User: The target is a YCII-related domain-containing protein from the yeast Kazachstania, possibly just one domain of it. Where does this antibody Fv sit?

Target: MTEWCVVVMDKPGAERKKYGSLHVTGIKPIIKAGILLSGGQINDESNPPKAVGSHLQIRADTKQDVVEMLQNDPFSRYGVWDIDNAIIYRLDCVYRERLDLTL

Starting Fv: VH: EVKLLESGPGLVQPSQTLSLTCTVSGFSIKDWHVSWVRQPPGKGLEWIAAIDHEDKKSYNSALKSRLSINRDTSKSQVFLKMNSLQTEDTAIYFCTRLNKLQLIIYWGPGTMVTVSS VL: DIQMTQSPPSLSASLGDKVTITCQASQDIRLFAAWYQQKPGKAPRQLIRYMEFPALGTPSRFSGSGSGRDFSFSISNVASEDIASYYCLQLYSGWTFGAGTKLEIK

Folding the sequences together gives this model.
């Protein structure tokens, strides 16, 4: 199964905070299934930091699986993500340190 | 919008070959897994065959000797053939597309196939 | 091939009841299972994916739980619109449907 890296920036004026809990709920299945390998928000350099996008690293057979997942996410449905300009590419991972999550 | 539409002969006779076509729109079959699922009247769902984005084919082991799945990516079509039809092959046949990342399945409306003398 | 054992084959419930349907896989399927509702003459509708996560538009009275080999699906506060057949599906390796459970309201 191929690993895919995603960088997707927010649209100008996006209401990320408003839809954040809905977004997190939507990605929990792939976190629990071990398919989402890394994820987080991209912050700018302001004080306090402001979220300006998202980073994801995902196992999927095809790039199209990943694109459809992004399109179905509440952040895309409610105009947070600029998915037309998302950067999506393959990663052949050479090294990764495992972090255990206790839930 | 993801759409799948099955077409087939409706009525066929035992021992004949079933030919089904799934015509899709809203996605490219080059990039997606397409499966056939059937349901005999009053009975459960049974997966029968799939063809993936790399043209890899898989079949229900109980039916494998009678099945062939193929696709024509230029026509957005997936084909299912089943040889040596029997009356127990009477079913609604569904064409489906899977997003394996999300475990989301898109279903066609199904087409009824009756195998009868 | 992975076998799926679903029980019970049928249920009779009163309005407002809680009902539970179970599935057991012949091997560990981790979280790769879904639950479907099917009304006569229609394609199945997905209610639960990844064993416990509601699909978009799934009413809150539907829930799932489990992992590995054993998992279950519950309807709390059963309503008349819940009359249907229910199927588990494993998607870990190939596809295997459970035999289904018919829910009737008495």
């Amino acid at each position: 199964m191929t690993e895919w890296c995603v960088v997707v920036m927010d649209k100008p004026g996006a209401e990320r905070k408003k839809y954040g809990s809905l977004h997190v709920t939507g990605i929990k299945p792939i976190i629990k299934a071990g398919i989402l390998l890394s994820g987080g928000q991209i912050n700018d350099e302001s004080n306090p930091p402001k979220a300006v996008g998202s980073h994801l690293q995902i196992r999927a057979d095809t790039k199209q699986d990943v694109v459809e997942m992004l399109q179905n996410d509440p952040f895309s449905r409610y105009g947070v993500w600029d998915i037309d300009n998302a950067i999506i590419y393959r990663l052949d991972c050479v090294y990764r340190e495992r972090l255990d999550l206790t839930l | 919008e993801v759409k799948l539409l099955e077409s087939g002969p409706g009525l066929v006779q035992p021992s004949q070959t079933l030919s089904l076509t799934c015509t899709v729109s809203g996605f490219s079959i080059k990039d997606w897994h397409v499966s056939w699922v059937r349901q005999p009247p009053g009975k459960g769902l049974e997966w029968i065959a799939a063809i993936d984005h790399e043209d890899k084919k898989s079949y229900n082991s109980a039916l494998k000797s009678r099945l062939s799945i193929n696709r024509d990516t230029s026509k957005s079509q997936v084909f299912l053939k089943m040889n040596s039809l029997q009356t127990e092959d009477t079913a609604i046949y569904f064409c489906t597309r899977l997003n394996k990342l999300q475990l989301i399945i898109y279903w066609g409306p199904g087409t009824m196939v009756t195998v009868s003398s | 091939d992975i076998q799926m054992t679903q029980s019970p084959p049928s249920l009779s419930a009163s309005l407002g009841d809680k009902v539970t349907i179970t599935c057991q896989a012949s091997q560990d399927i981790r979280l790769f299972a879904a639950w479907y509702q099917q009304k006569p003459g229609k394609a199945p509708r997905q209610l639960i994916r990844y064993m416990e996560f509601p699909a978009l538009g799934t009413p809150s009275r539907f829930s799932g739980s489990g992992s590995g080999r054993d998992f279950s699906f519950s309807i709390s506060n059963v309503a008349s619109e819940d009359i249907a057949s229910y199927y588990c599906l494993q998607l870990y390796s190939g596809w295997t449907f459970g035999a289904g459970t018919k829910l009737e309201i008495k």

Model: It covers helical stretches around Pro29 and Glu68, the strand residue Ile58 and neighbouring loops. H: and L: mark the antibody's heavy and light chains, and unprefixed residues are the target's. Numbering is sequential along each chain. All structures here are modelled, so every effect on binding is a prediction, not a measurement.

User: With the starting design as the reference, what's the verdict on L:Tyr50Leu with L:Phe53Asp?

Model: Unfavourable, with far weaker predicted binding. In CDR-L2, L:Tyr50 lies against Pro29, Ile30 and Ala33, and L:Phe53 against Lys28, Pro29 and Lys32. The mutant cannot be placed reliably on the target. Removing both rings and adding a charge probably spoils this largely nonpolar contact.

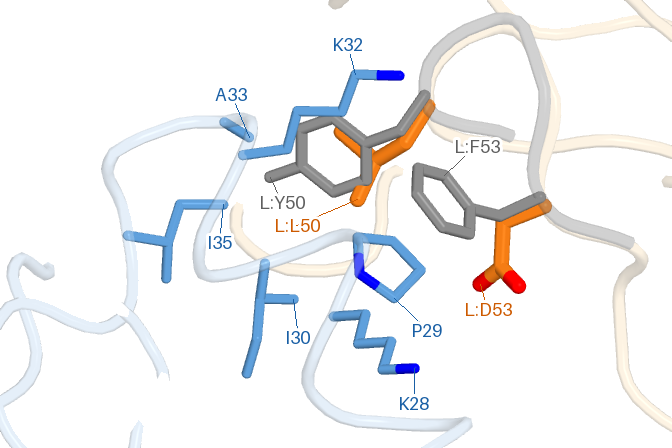
L:Tyr50Leu and L:Phe53Asp near Pro29, Ile30 and Lys32, with old side chains gray, new ones orange and target residues blue. In every panel, a dashed line is a polar contact in that particular model; the text goes by what most predictions agree on, which may be fewer bonds.

User: Choose one label for H:Trp32Phe, H:Leu101Ile, H:Ile104Thr and L:Glu52Asp together: beneficial, detrimental or neutral.

Model: Beneficial, the prediction says, and this becomes the reference. In CDR-H3, H:Ile101 keeps leucine's contacts with Ile35, Ile58, Asp65, Val66 and Met69 and adds Ile30 and Ala60. H:Phe32 in CDR-H1 still meets Gln64, Asp65 and Glu68. H:Thr104 gives up a faint touch on Asn72, and L:Asp52 loses the salt bridge to Lys32. Better filling of a hydrophobic pocket is plausible, but no mutation can be credited individually.

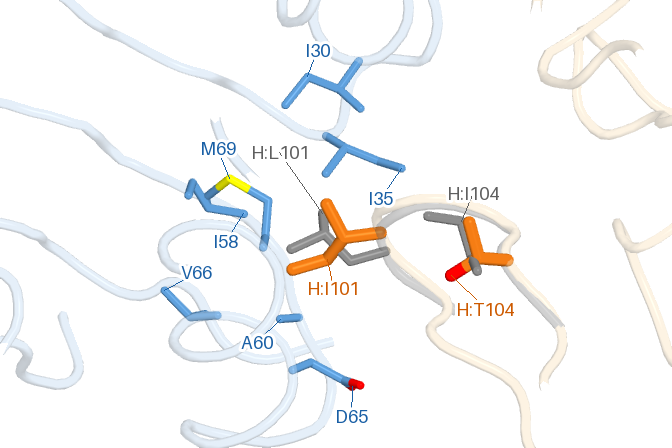
H:Leu101Ile and H:Ile104Thr, shown with Ile30, Ile58, Ala60, Val66 and Met69.

User: What happens to binding if we go with H:Asn99Gln?

Model: It is predicted to improve, giving a new reference. Both amides hydrogen-bond to the Asp65 backbone and rest against Glu68. Glutamine trades a hydrogen bond with Glu68 for one with the Asp65 side chain, which its extra length seems to suit.

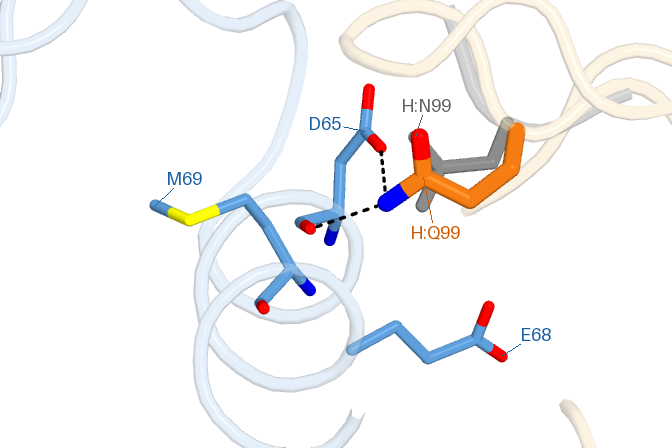
H:Asn99Gln beside Asp65, Glu68 and Met69.

User: Does H:Asp31Tyr with L:Arg30Tyr gain affinity?

Model: No, predicted affinity drops. H:Tyr31 only preserves aspartate's contacts with Thr62 and Gln64, while L:Tyr30 loses arginine's hydrogen bond to the Ala33 backbone. H:Gln99 also switches its side-chain partner from Asp65 to Glu68. Either change in bonding could contribute.

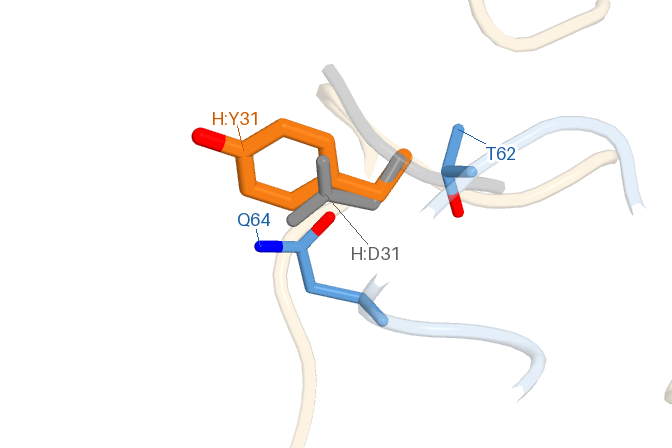
H:Asp31Tyr beside Thr62 and Gln64.

User: True or false: compared with the reference, H:His53Phe changes binding very little.

Model: True, as modelled. Either ring at this CDR-H2 position leans on Asp61 and Thr62, so histidine's polar atoms appear dispensable. The reference stays.

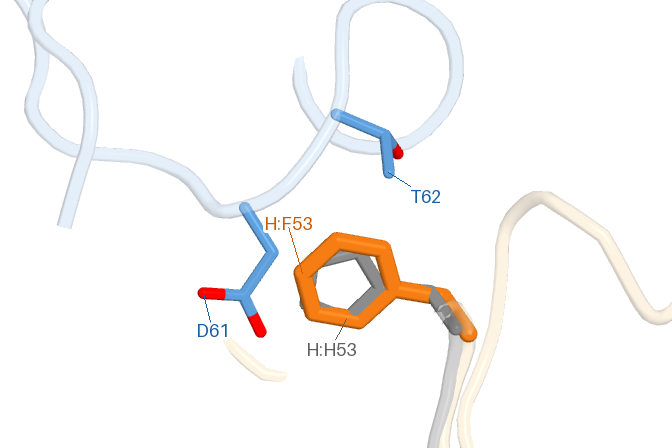
H:His53Phe beside Asp61 and Thr62.

User: What's the verdict on L:Leu31Val?

Model: Neutral, with predicted binding about the same. In CDR-L1, leucine touches Lys32 and the shorter valine touches Ala33 instead, apparently an even trade. It isn't carried forward.

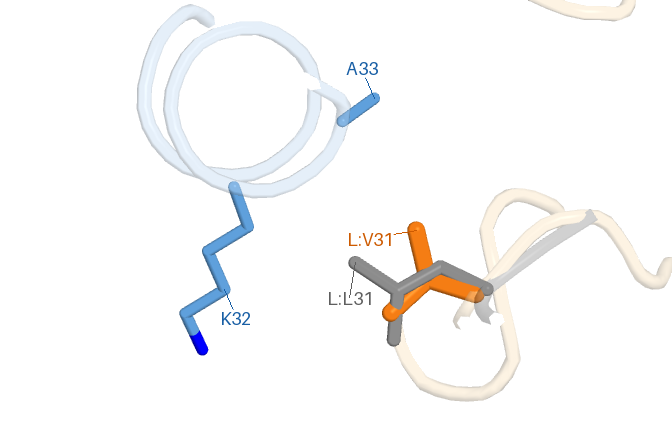
L:Leu31Val beside Lys32 and Ala33.

User: Which label fits L:Leu56Met?

Model: Neutral in the prediction, so leucine stays. Methionine settles against Arg77, which leucine only grazes. Elsewhere, H:Lys100 meets Met1 and L:Asp52 pairs with Lys32, yet these added contacts bring no clear benefit.

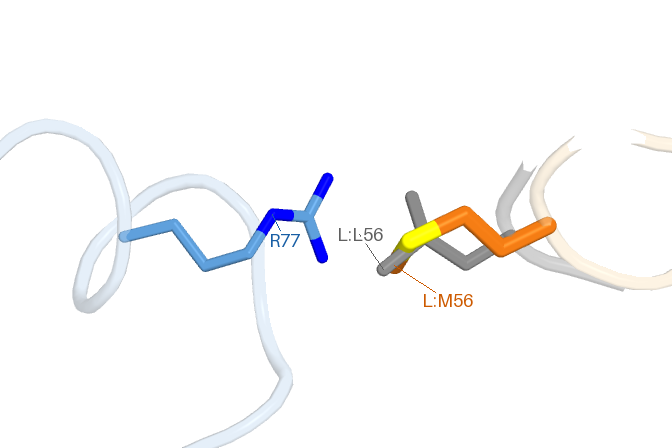
L:Leu56Met beside Arg77.

User: What happens with H:Arg97Thr plus L:Leu31Val?

Model: Computed binding gets weaker. Threonine, short and uncharged, cannot replace the salt bridge from H:Arg97 to Glu68. Hydrogen bonds from H:Asp31 to Thr62 and from H:Gln99 to the Asp65 backbone also disappear. L:Val31 again shifts to Ala33, and since that is neutral alone, losing the arginine is the likely cause.

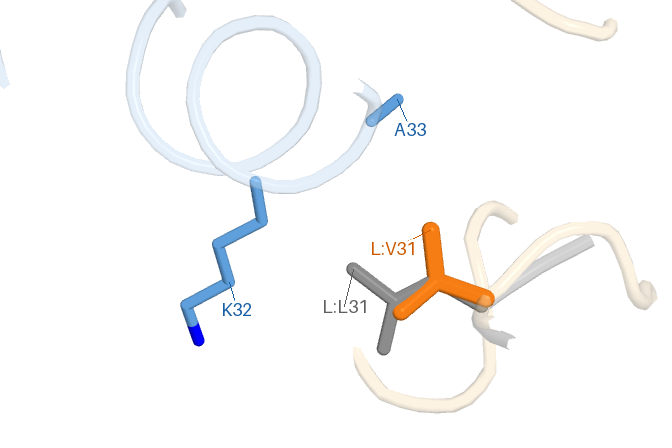
L:Leu31Val near Lys32 and Ala33 in the design that also carries H:Arg97Thr.

User: Is H:Ile101His a gain-of-affinity mutation?

Model: No, it reduces predicted affinity. Histidine touches Ile35, Asp65 and Met69 but loses Ile30, Ile58, Ala60 and Val66, and H:Gln99 drops its bond to the Asp65 side chain. A flat, polar ring seems a poor match for this hydrophobic pocket.

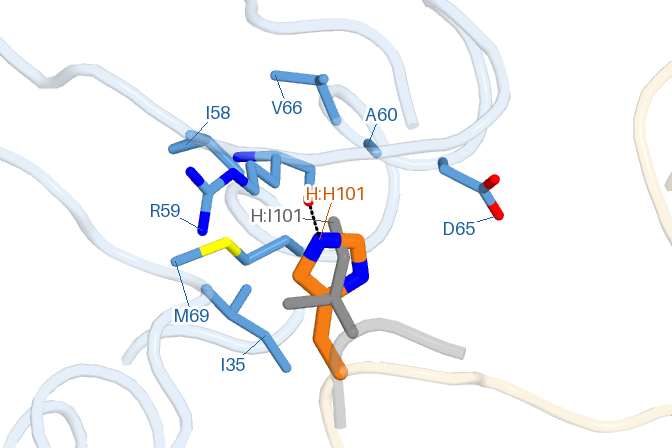
H:Ile101His among Ile35, Ile58, Ala60, Val66 and Met69.

User: True or false: H:Gln99Arg with H:Ile101Leu makes little difference.

Model: False; modelled binding deteriorates sharply. Arginine bonds to Asn72, abandoning glutamine's contacts with Asp65 and Glu68 despite their complementary charge. Leucine touches Ile35 but loses Ile30, Ile58, Ala60 and Val66, and H:Phe32 loses Asp65 and Glu68. Both the polar network and the pocket appear to suffer.

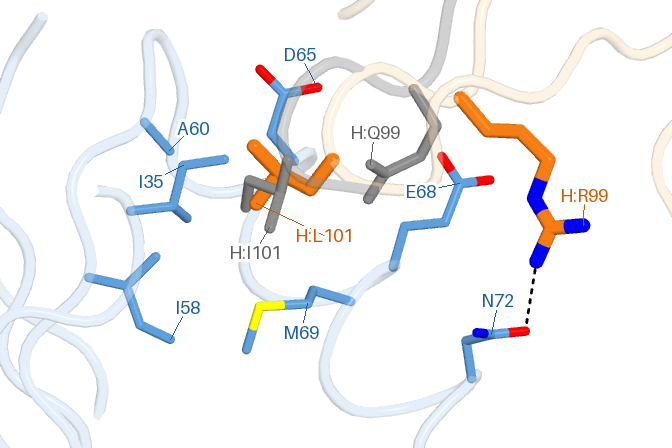
H:Gln99Arg and H:Ile101Leu with Ile35, Asp65, Glu68, Met69 and Asn72.

User: What's the verdict on H:Phe32Arg, H:Ile101Leu, L:Asp52Glu and L:Ala55Met?

Model: Unfavourable, with weaker predicted binding despite new salt bridges from H:Arg32 to Glu68 and from L:Glu52 to Lys32. Position L:55 stays off the target. H:Leu101 misses Ile30, Ile58 and Val66, while H:Arg32 and H:Gln99 lose Asp65. The ion pairs presumably cannot repay those losses.

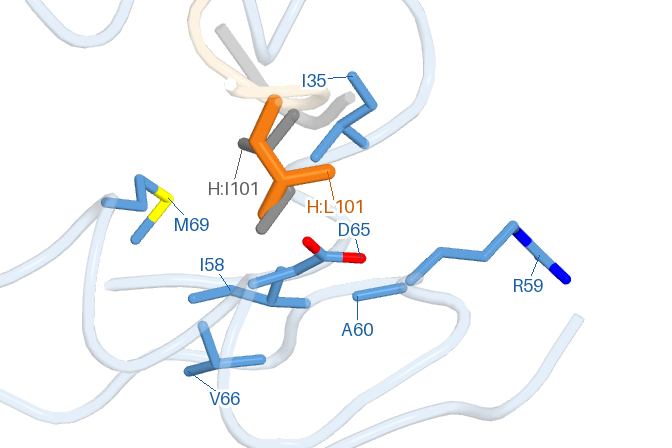
H:Ile101Leu among Ile35, Ile58, Ala60, Val66 and Met69.

User: Choose a label for H:Asp31Ser, H:Ile101His, L:Phe32Val and L:Tyr50Asn.

Model: Detrimental, and heavily so in the prediction. In the reference, H:Asp31 meets Thr62 and Gln64, H:Ile101 fills the pocket, and both light-chain rings cover Ala33 and Ile35. The mutant has no dependable binding arrangement to inspect. The histidine is unfavourable alone, and removing the rings probably compounds that.

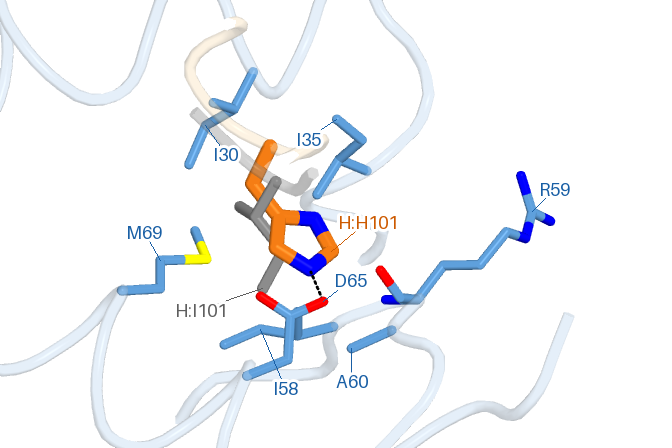
H:Ile101His with Ile30, Ile35, Ile58 and Met69.

User: What happens if we go with H:Gln102Asn and L:Gly94Asn?

Model: Predicted binding improves, and this becomes the reference. H:Asn102 gives up glutamine's hydrogen bond to Asn72 and only brushes Ile30 and Met69. However, the H:Ile101 backbone now bonds to Asp65, and H:Tyr106 to Glu68. The shorter side chain may let CDR-H3 settle better. Position L:94 in CDR-L3 makes no lasting contact either way, though an indirect contribution remains possible.

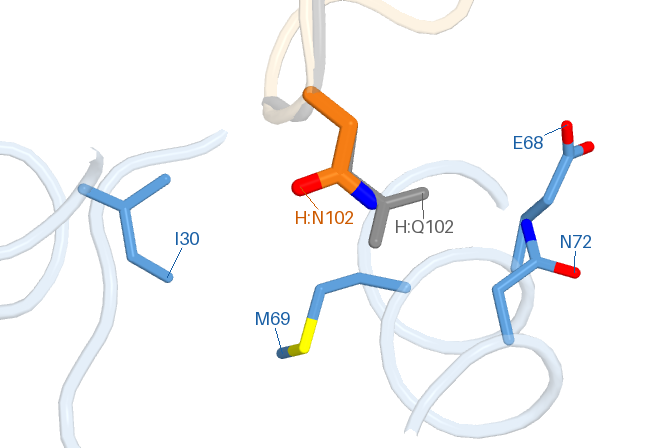
H:Gln102Asn near Ile30, Glu68, Met69 and Asn72.

User: Does H:Gln99Asn with H:Asn102Gln gain affinity?

Model: No, computed affinity falls. H:Gln102 recovers Asn72, and H:Asn99 bonds to Glu68 in place of the Asp65 side chain. The backbones of H:Lys100 and H:Ile101 release Asp65, and H:Tyr106 loses its bond to Glu68. This suggests the network around Asp65 matters more than reaching Asn72.

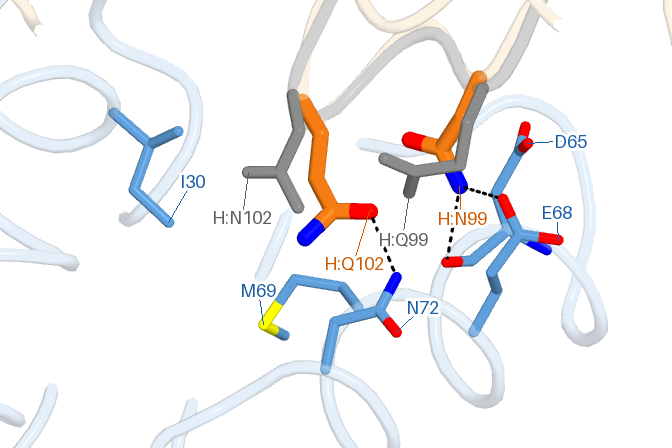
H:Gln99Asn and H:Asn102Gln with Asp65, Glu68, Met69 and Asn72.

User: True or false: L:Ala55Met with L:Ser93Gly changes binding very little.

Model: True, according to the prediction. Neither position engages the target before or after. H:Tyr106 lies less closely against Glu68 and L:Phe32 leaves Ala33, without evident cost. The reference stays.

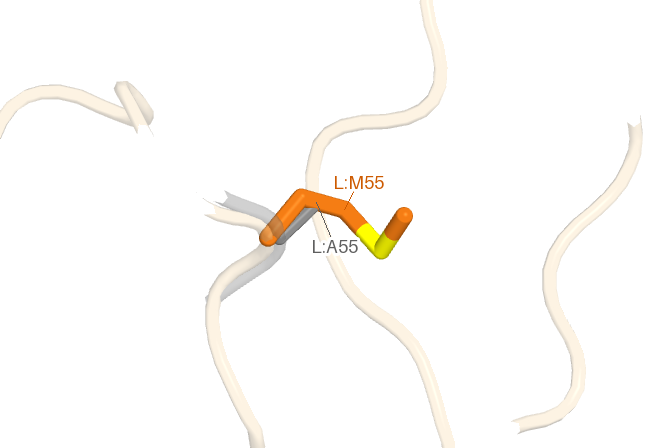
L:Ala55Met, with no target residue close enough to draw.

User: What's the verdict on L:Ser93Gly alone?

Model: Neutral, with expected binding essentially unchanged. Neither serine nor glycine holds a contact with the target from this CDR-L3 position, so serine stays.

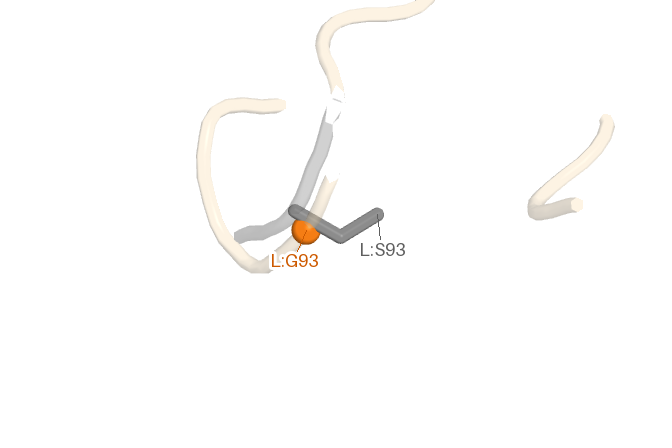
L:Ser93Gly, with no target residue close enough to draw.

User: Which design is best overall?

Model: The one carrying H:Trp32Phe, H:Asn99Gln, H:Leu101Ile, H:Gln102Asn, H:Ile104Thr, L:Glu52Asp and L:Gly94Asn. Its interface is confidently modelled, and its predicted binding is far better than the starting design's.

Sequence: VH: EVKLLESGPGLVQPSQTLSLTCTVSGFSIKDFHVSWVRQPPGKGLEWIAAIDHEDKKSYNSALKSRLSINRDTSKSQVFLKMNSLQTEDTAIYFCTRLQKINLTIYWGPGTMVTVSS VL: DIQMTQSPPSLSASLGDKVTITCQASQDIRLFAAWYQQKPGKAPRQLIRYMDFPALGTPSRFSGSGSGRDFSFSISNVASEDIASYYCLQLYSNWTFGAGTKLEIK

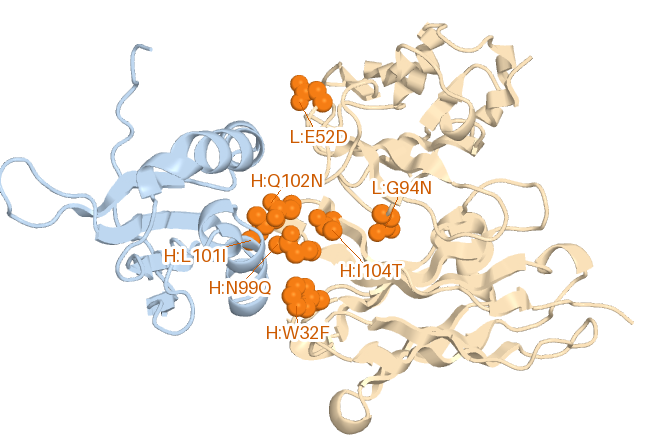
The whole final complex, with the target pale blue, the binder pale orange and side chains that differ from the start as orange spheres.

User: What does this target want from a binder?

Model: The predictions favor a branched hydrophobic side chain at H:101, with isoleucine fitting best among those tried against Ile30, Ile58, Ala60, Val66 and Met69. Beside that pocket, they favor hydrogen-bond donors for the acidic helix: H:Gln99 and the CDR-H3 backbone for Asp65, and H:Tyr106 plus the positively charged H:Arg97 for Glu68. H:Phe32 lies over the same helix, and the shorter amide at H:102 accompanies better backbone bonding.

On the light chain, they favor keeping aromatic rings at L:32, L:50 and L:53 over the surface around Pro29 and Ala33, and L:Arg30 for the Ala33 backbone, although these are only tested in combinations. H:53, L:31, L:55, L:56 and L:93 tolerate the swaps tried.

They argue against histidine at H:101, removing H:Arg97 or stripping away the light-chain rings, and against chasing extra salt bridges or Asn72 at the expense of the pocket and Asp65.